Designing a minibinder against the EXLDI protein from Arachnia

Target, the EXLDI protein (possibly a single domain of it): MPRRTIYVSDNDQELFEQATQEAGGLSPAIAIALREYMARAKLRHEGMDTIDLTIDDHGVSHTVRFTGRKLFRLAEKVDNGVRVRFVYITKQGRYAVHEKITADPEDWEGQGERLWRDPVTWTRSFWLRSDRTLDIFDTLDQLREKDPELADRIAVAQEVPAFRELDI

Starting minibinder: NEEDSGGGGGSSDELEEERYEIIVKLKILLAFEKNIKNSKDLSDEERKKLLDNVYIPLKQLLKIAIKFLKKIQQ

Here is the predicted structure of the unmutated complex.
Amino acid sequence: MPRRTIYVSDNDQELFEQATQEAGGLSPAIAIALREYMARAKLRHEGMDTIDLTIDDHGVSHTVRFTGRKLFRLAEKVDNGVRVRFVYITKQGRYAVHEKITADPEDWEGQGERLWRDPVTWTRSFWLRSDRTLDIFDTLDQLREKDPELADRIAVAQEVPAFRELDI
Amino acid sequence: NEEDSGGGGGSSDELEEERYEIIVKLKILLAFEKNIKNSKDLSDEERKKLLDNVYIPLKQLLKIAIKFLKKIQQ
């Protein structure tokens, strides 16, 4: 096997020493790191990546993790703000919809003098956030039963390739 | 209804959405501050108390939070 020479910057010396100790040598440390790097690079070429999302459950926040890609973001005006949804397709071919409701400045601007003159009253709700939820659907048909318009948008989004090579 | 499409996802999108939410709150505070500055029904003392004790500190806090979220996204 041919030898390779690498330059290790002063900032990276301790990292290389620690990795060498943990892996039982510099060559195995580098091989492990390169395999992990190439696995992530392959996923990025396929448009897939590790996705971490925060959800709220009975006042407790949790981080969930899956492999997938974002299809799109959708924002829609609702009675108490703006409903923001991020739609993902997972590596296993499932659909994940991450949703929250955020403030809309127009809802606050129309409140008149009573509101801005009394900061004690309005600050009570100013910081409130909706729960962040995640719905998972095994098929597009399951999602269509709940939200036909969203399912149609997903179908259109999936007709566009996740990755294109441009000759530039 | 508004729509965009793109790559990426996960915690980067959540940080960007959190930063956007704080920007929206700052816009609300700026609108309230403008109303206070332009109000003919406030005395100069009332106006100064609202601005100095509430709106200026909250605006500065939100601006700091926006800069912090932008920094950790880099």
């Amino acid at each position: 096997m041919p030898r390779r020479t690498i330059y290790v910057s002063d900032n990276d010396q301790e990292l290389f020493e620690q990795a060498t100790q943990e892996a039982g040598g510099l060559s195995p440390a580098i091989a492990i790191a390169l395999r992990e790097y190439m696995a992530r690079a392959k996923l990025r070429h396929e448009g897939m990546d590790t996705i971490d999302l925060t959800i709220d459950d009975h006042g407790v926040s949790h981080t969930v993790r899956f492999t997938g890609r974002k299809l799109f973001r959708l924002a829609e005006k609702v009675d108490n703000g703006v409903r923001v949804r991020f739609v993902y397709i997972t590596k296993q071919g499932r659909y994940a919809v991450h949703e929250k409701i955020t403030a809309d400045p127009e809802d606050w601007e129309g409140q008149g003098e009573r509101l801005w003159r009394d900061p004690v009253t309005w600050t009570r709700s100013f910081w409130l956030r909706s729960d962040r939820t995640l719905d998972i659907f095994d098929t597009l048909d399951q999602l269509r039963e709940k939200d036909p318009e969203l399912a149609d948008r997903i179908a259109v989004a999936q007709e566009v390739p996740a990755f294109r090579e441009l000759d530039i | 209804n508004e729509e965009d499409s793109g790559g990426g996802g996960g915690s980067s999108d959540e940080l960007e959405e959190e930063r956007y939410e704080i920007i929206v709150k700052l816009k609300i505070l700026l609108a309230f501050e403008k109303n206070i500055k332009n109000s003919k029904d406030l005395s100069d003392e009332e106006r100064k108390k609202l601005l100095d004790n509430v709106y200026i500190p909250l605006k500065q806090l939100l601006k700091i939070a926006i800069k912090f979220l932008k920094k950790i996204q880099q």

All structures here were modeled rather than measured, so every effect on binding is a prediction.

Trial 1 made the substitution E17Y in the binder's first helix, and predicted affinity fell. E17 had formed a salt bridge with target R73 and rested against F86 and K100. The variant could not be placed reliably on the target, but tyrosine lacks a negative charge, so losing the ion pair is a plausible cause.

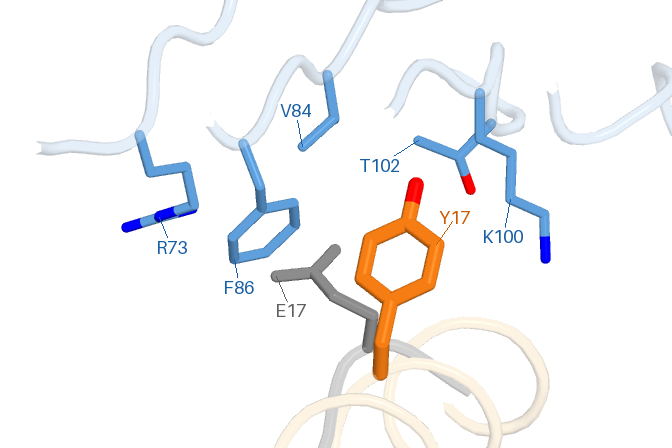
E17Y near target R73, F86 and K100, with the old side chain gray, the new one orange and target residues blue. Dashes in these pictures mark polar contacts in a single prediction; the text follows the consensus of the predictions, so the two can differ.

Trial 2 tested K25L, also in the first helix, and predicted binding was weaker. The long lysine side chain had lain against the target's aromatic F126 and W127. Shorter, branched leucine may have suited that surface less well, although the modeled complex was too uncertain to show this.

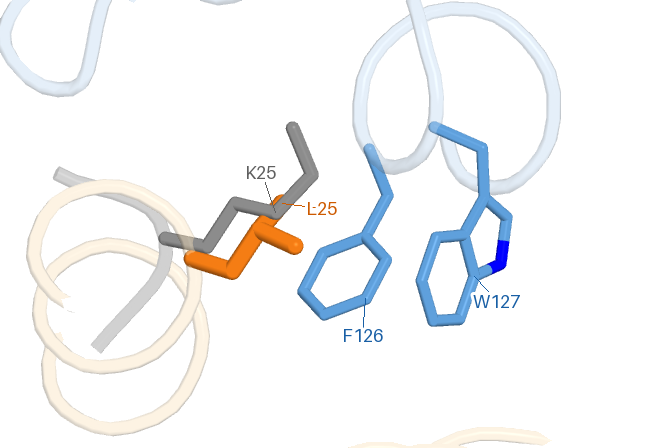
K25L beside target F126 and W127.

Trial 3 combined V24N in the first helix with P57N in the second, and the pair was predicted to be beneficial. V24 had touched target A103 and P105, whereas N24 kept only P105. P57 had no stable contact, but N57 reached target W127. Binder K25, I28 and L29 also engaged W127, while K25 and I28 left F126 and L29 left W122. Removing a proline may have steadied the helix, though neither substitution was tested alone. This became the best design so far.

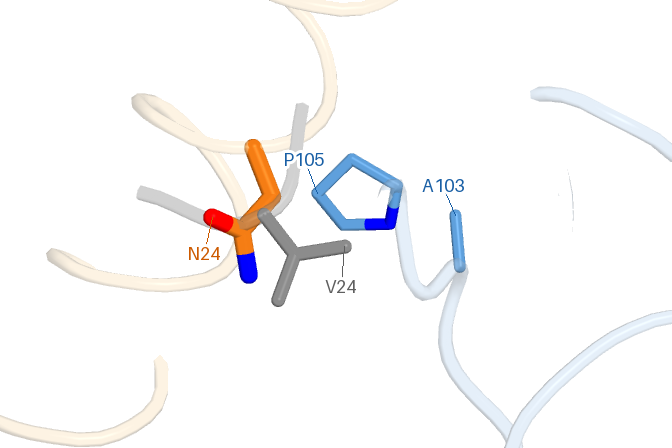
V24N beside target A103 and P105.

Trial 4 paired I28D in the first helix with V54I in the second, and predicted affinity was far lower. I28 had nestled against target P105, W108 and W127, and V54 against W122. No dependable binding arrangement emerged. Burying a carboxylate among nonpolar rings is costly, which makes aspartate the likelier culprit, but the larger isoleucine may have contributed.

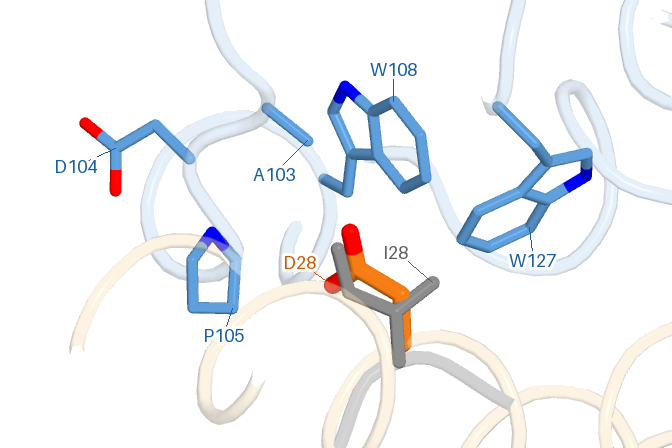
I28D overlaid on the earlier design's pose, near target P105, W108 and W127.

In trial 5, N1S at the binder's amino terminus was predicted to be neutral. N1 had no lasting contact in the best design so far, and serine only grazed target L74, A75, E76 and R153. This loop end probably contributed little.

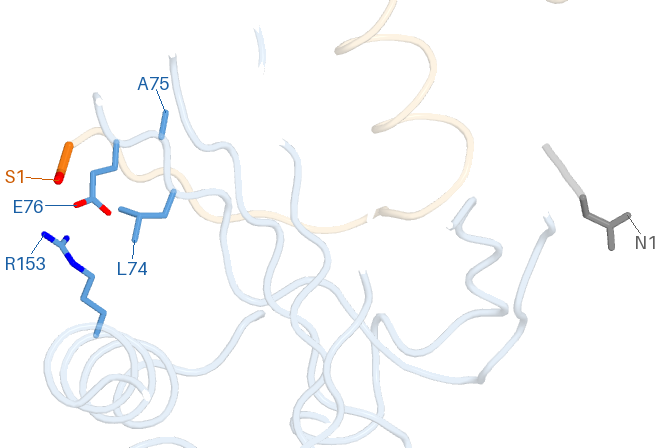
N1S near target L74, A75, E76 and R153, with the old binder overlaid on the new pose.

Trial 6 introduced K25M, and predicted affinity was essentially unchanged. Lysine had lain against target W127 and hydrogen-bonded to its backbone, while methionine merely brushed it. Binder L29 also lost W127, and D41 gained a salt bridge with target R117. The charge at position 25 thus seemed dispensable. An unbranched chain may matter more, although leucine had been tested in an earlier design.

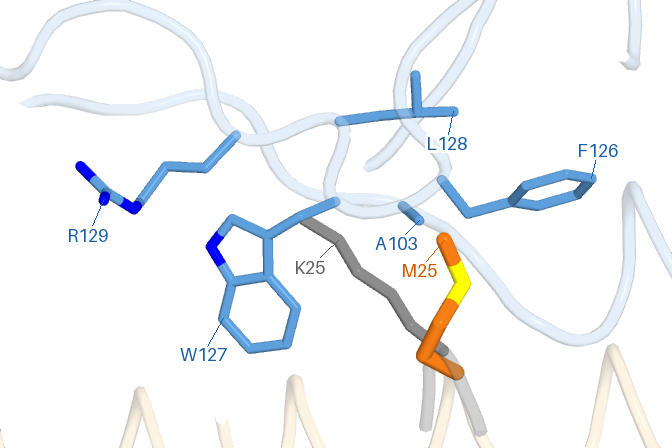
K25M near target F126, W127 and R129.

Trial 7, G10A at the start of the first helix, ranked about level with the best design so far. The glycine backbone had hydrogen-bonded to target Y88. Alanine instead made nonpolar contact with I51, L53 and Y88, apparently an even trade.

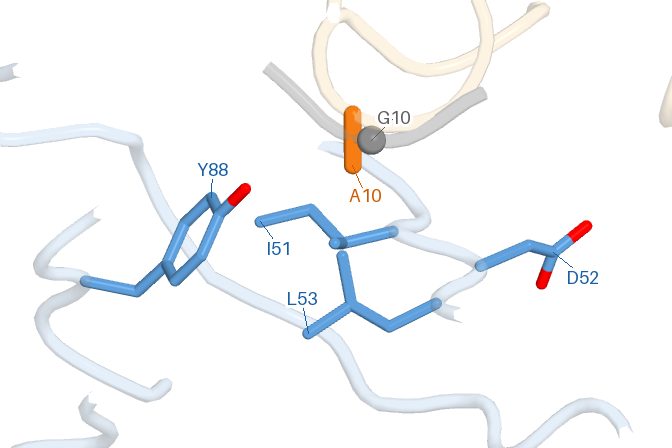
G10A among target I51, L53 and Y88.

Trial 8 made E14Y and I28R together in the first helix, and they were predicted to be deleterious. E14 had hydrogen-bonded to the side chain and backbone of target T54. Tyrosine gave up those bonds, keeping L53 and adding H98. R28 retained W108 but lost P105 and W127. Elsewhere, salt bridges formed to target R117 and R132, while the one to R129 broke. Either the lost hydrogen bonds or a charge in a nonpolar patch could explain the result.

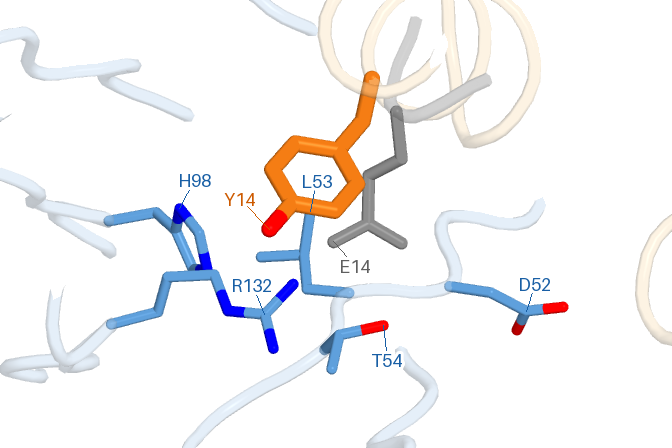
E14Y near target L53, T54 and H98.

With I28L in trial 9, predicted binding was about as strong as before. Leucine kept target W108 and W127 and exchanged P105 for F126. Since both variants carrying a charge here had ranked lower, nonpolar character probably mattered more than exact shape.

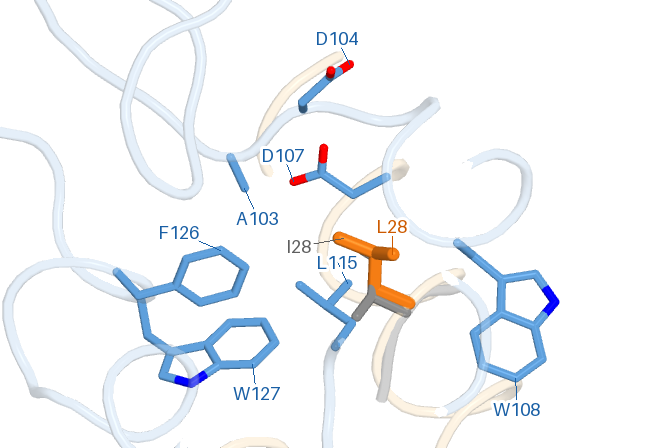
I28L among target W108, F126 and W127.

Trial 10 shortened a first-helix side chain with E21D, which was predicted to be neutral. E21 had formed salt bridges with target K100 and R129 and touched T102. Aspartate hydrogen-bonded to T102 instead, and the binder shifted on the target. Those salt bridges may therefore have been worth little, perhaps because exposed charges are already well solvated.

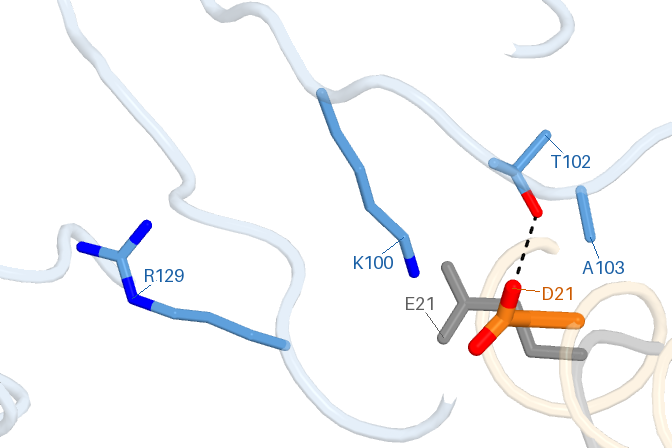
E21D near target K100, T102 and R129.

Trial 11 changed the second helix with N53L and N57E, and the variant ranked lower. L53 touched target W122, as N53 had. E57 touched W122 and hydrogen-bonded to W127, against which N57 had rested. Binder E17 gained a salt bridge with target K100, while E21 lost its own with R129. These contacts neither clearly explain the decline nor single out either substitution.

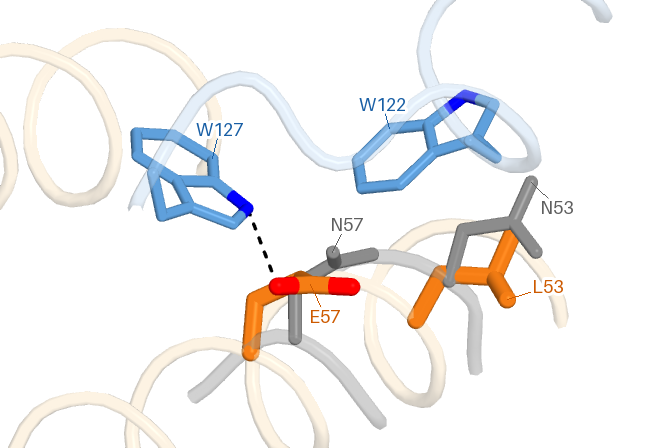
N53L and N57E beside target W122 and W127.

Trial 12 combined G10S with E17Y, and predicted affinity fell. S10 replaced the backbone hydrogen bond to target Y88 with one to the backbone of D52, and touched I51. Y17 lay against target V84, F86 and K100, but the salt bridge with R73 was gone. Because E17Y alone had also been unfavorable, that loss is the likelier explanation.

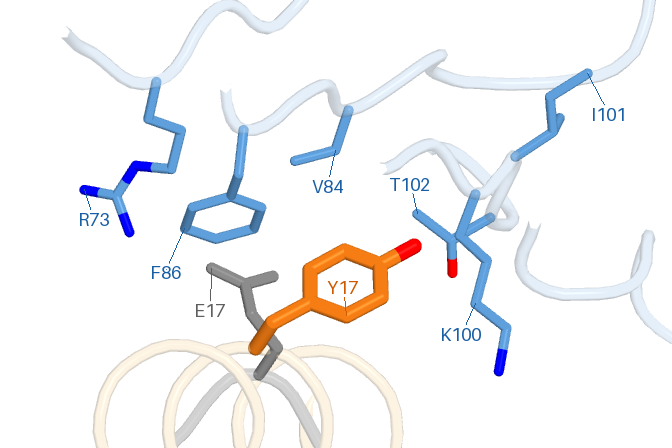
E17Y among target R73, V84, F86 and K100.

In trial 13, F32Y in the first helix was predicted to be deleterious. F32 had sat among target W108, G112, L115, W116 and W122. Tyrosine lost W108 and L115, and binder K25, I28 and L29 moved from target W127 to F126. The nonpolar pocket probably had little room, or no good partner, for the added hydroxyl.

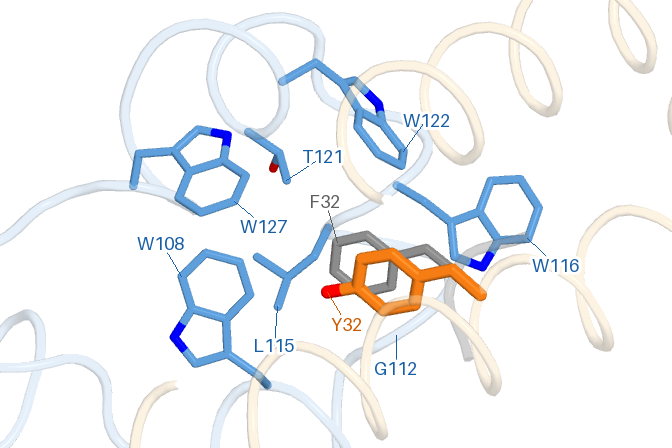
F32Y among target W108, L115, W116 and W122.

Trial 14 placed D4N in the amino-terminal loop, and predicted affinity held steady. Neither side chain contacted the target consistently. Binder K25 and I28 moved toward target F126, and E21 lost its salt bridge with R129, with no evident net effect.

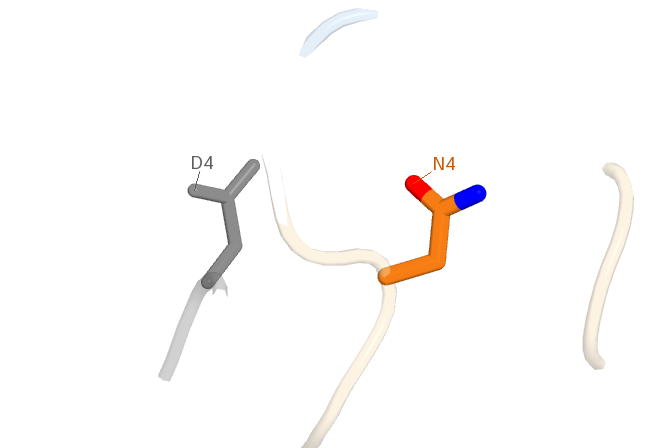
D4N with the old binder overlaid on the new pose and no target residue close enough to draw.

Trial 15 reversed a charge in the loop between the helices with D41R, and the ranking was about the same. D41 had sat near the like-charged target E113, whereas the backbone of R41 hydrogen-bonded to R117. Relieving that apparent repulsion brought no clear gain, perhaps because water screened it.

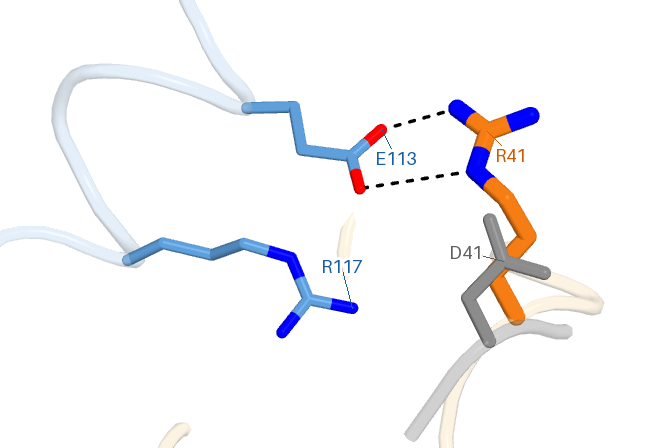
D41R near target E113 and R117.

Trial 16 introduced E21W, and predicted affinity rose greatly. In place of glutamate's salt bridges to target K100 and R129, tryptophan lay against W127 and R129. Its broad ring can bury aromatic surface and interact favorably with an arginine, which may explain the gain. Binder E17 and E18 took over the salt bridges to K100 and R129, respectively, while K25 and I28 released W127 and K25 hydrogen-bonded to the backbone of target F126. The substitution was carried forward.

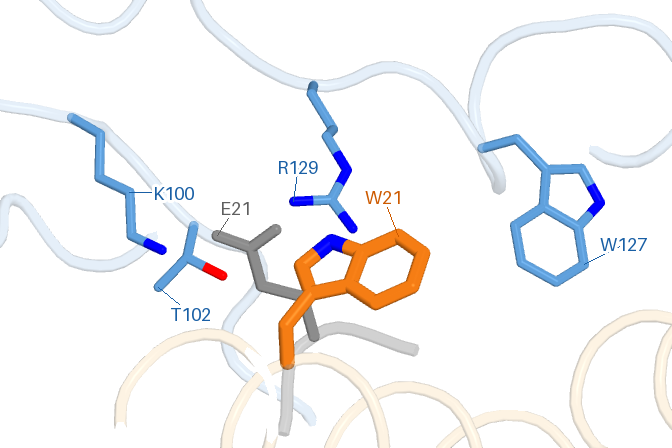
E21W near target K100, W127 and R129.

Trial 17 tested N53V in the second helix, and predicted binding was stronger. Both side chains touched target W122, so the contacts alone do not explain the difference. A small nonpolar group may suit that ring better than an amide does. Leucine here had appeared only alongside N57E, leaving its own effect unknown. Valine joined the best design so far.

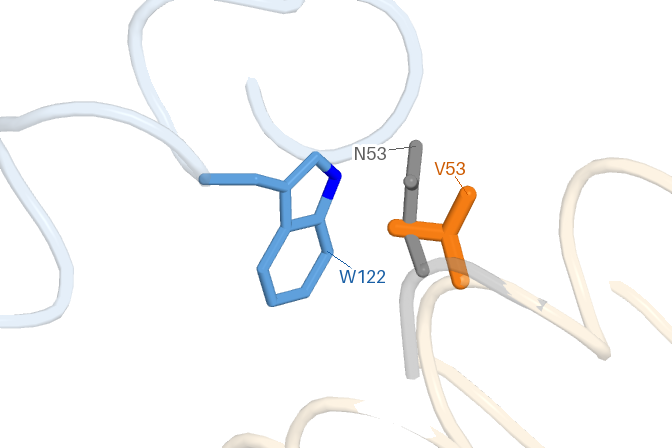
N53V beside target W122.

Trial 18 made F32M, which was predicted to be strongly deleterious. Methionine still reached target W108, W116 and W122 but lost L115, and the salt bridges from binder E17 to target K100 and from E18 to R129 disappeared. Together with the tyrosine result, this suggested that the pocket preferred a rigid, wholly nonpolar ring.

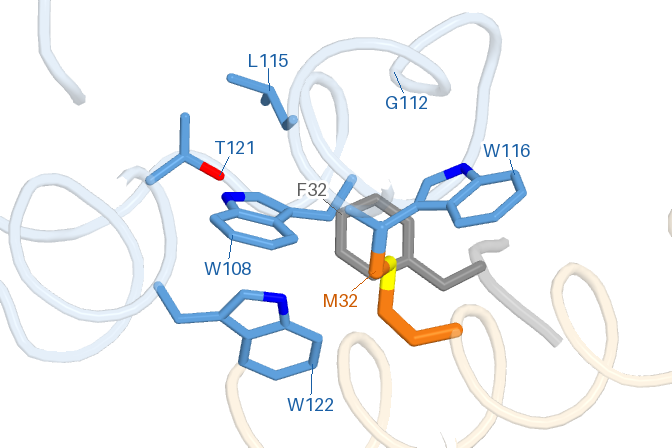
F32M among target W108, L115, W116 and W122.

The best design overall came from trial 17 and carried E21W, V24N, N53V and P57N. It ranked far higher than the starting design, and its interface was modeled with confidence.

Final minibinder: NEEDSGGGGGSSDELEEERYWIINKLKILLAFEKNIKNSKDLSDEERKKLLDVVYINLKQLLKIAIKFLKKIQQ

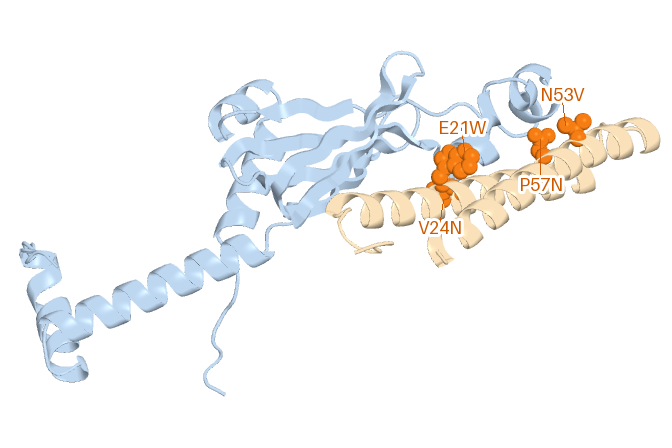
The final complex, with the target pale blue, the binder pale orange and side chains that differ from the start as orange spheres.

The predictions favor a binder that covers this target's aromatic surface, formed by W108, W116, W122, F126 and W127, with well-fitting nonpolar side chains. They prefer phenylalanine at binder position 32, isoleucine or leucine at 28, valine over asparagine at 53, and tryptophan at 21 against target W127 and R129. Position 25 accepts lysine or methionine, and asparagines at 24 and 57 were favored as a pair. On the target's strands, the models support keeping binder E17 paired with R73 and, less certainly, E14 hydrogen-bonded to T54.

The predictions disfavor tyrosine at binder position 17, leucine at 25, and tyrosine or methionine at 32. A charge at 28 is also best avoided, although that evidence came only from paired substitutions. The single substitutions tried at positions 1, 4, 10 and 41 made little difference to predicted binding.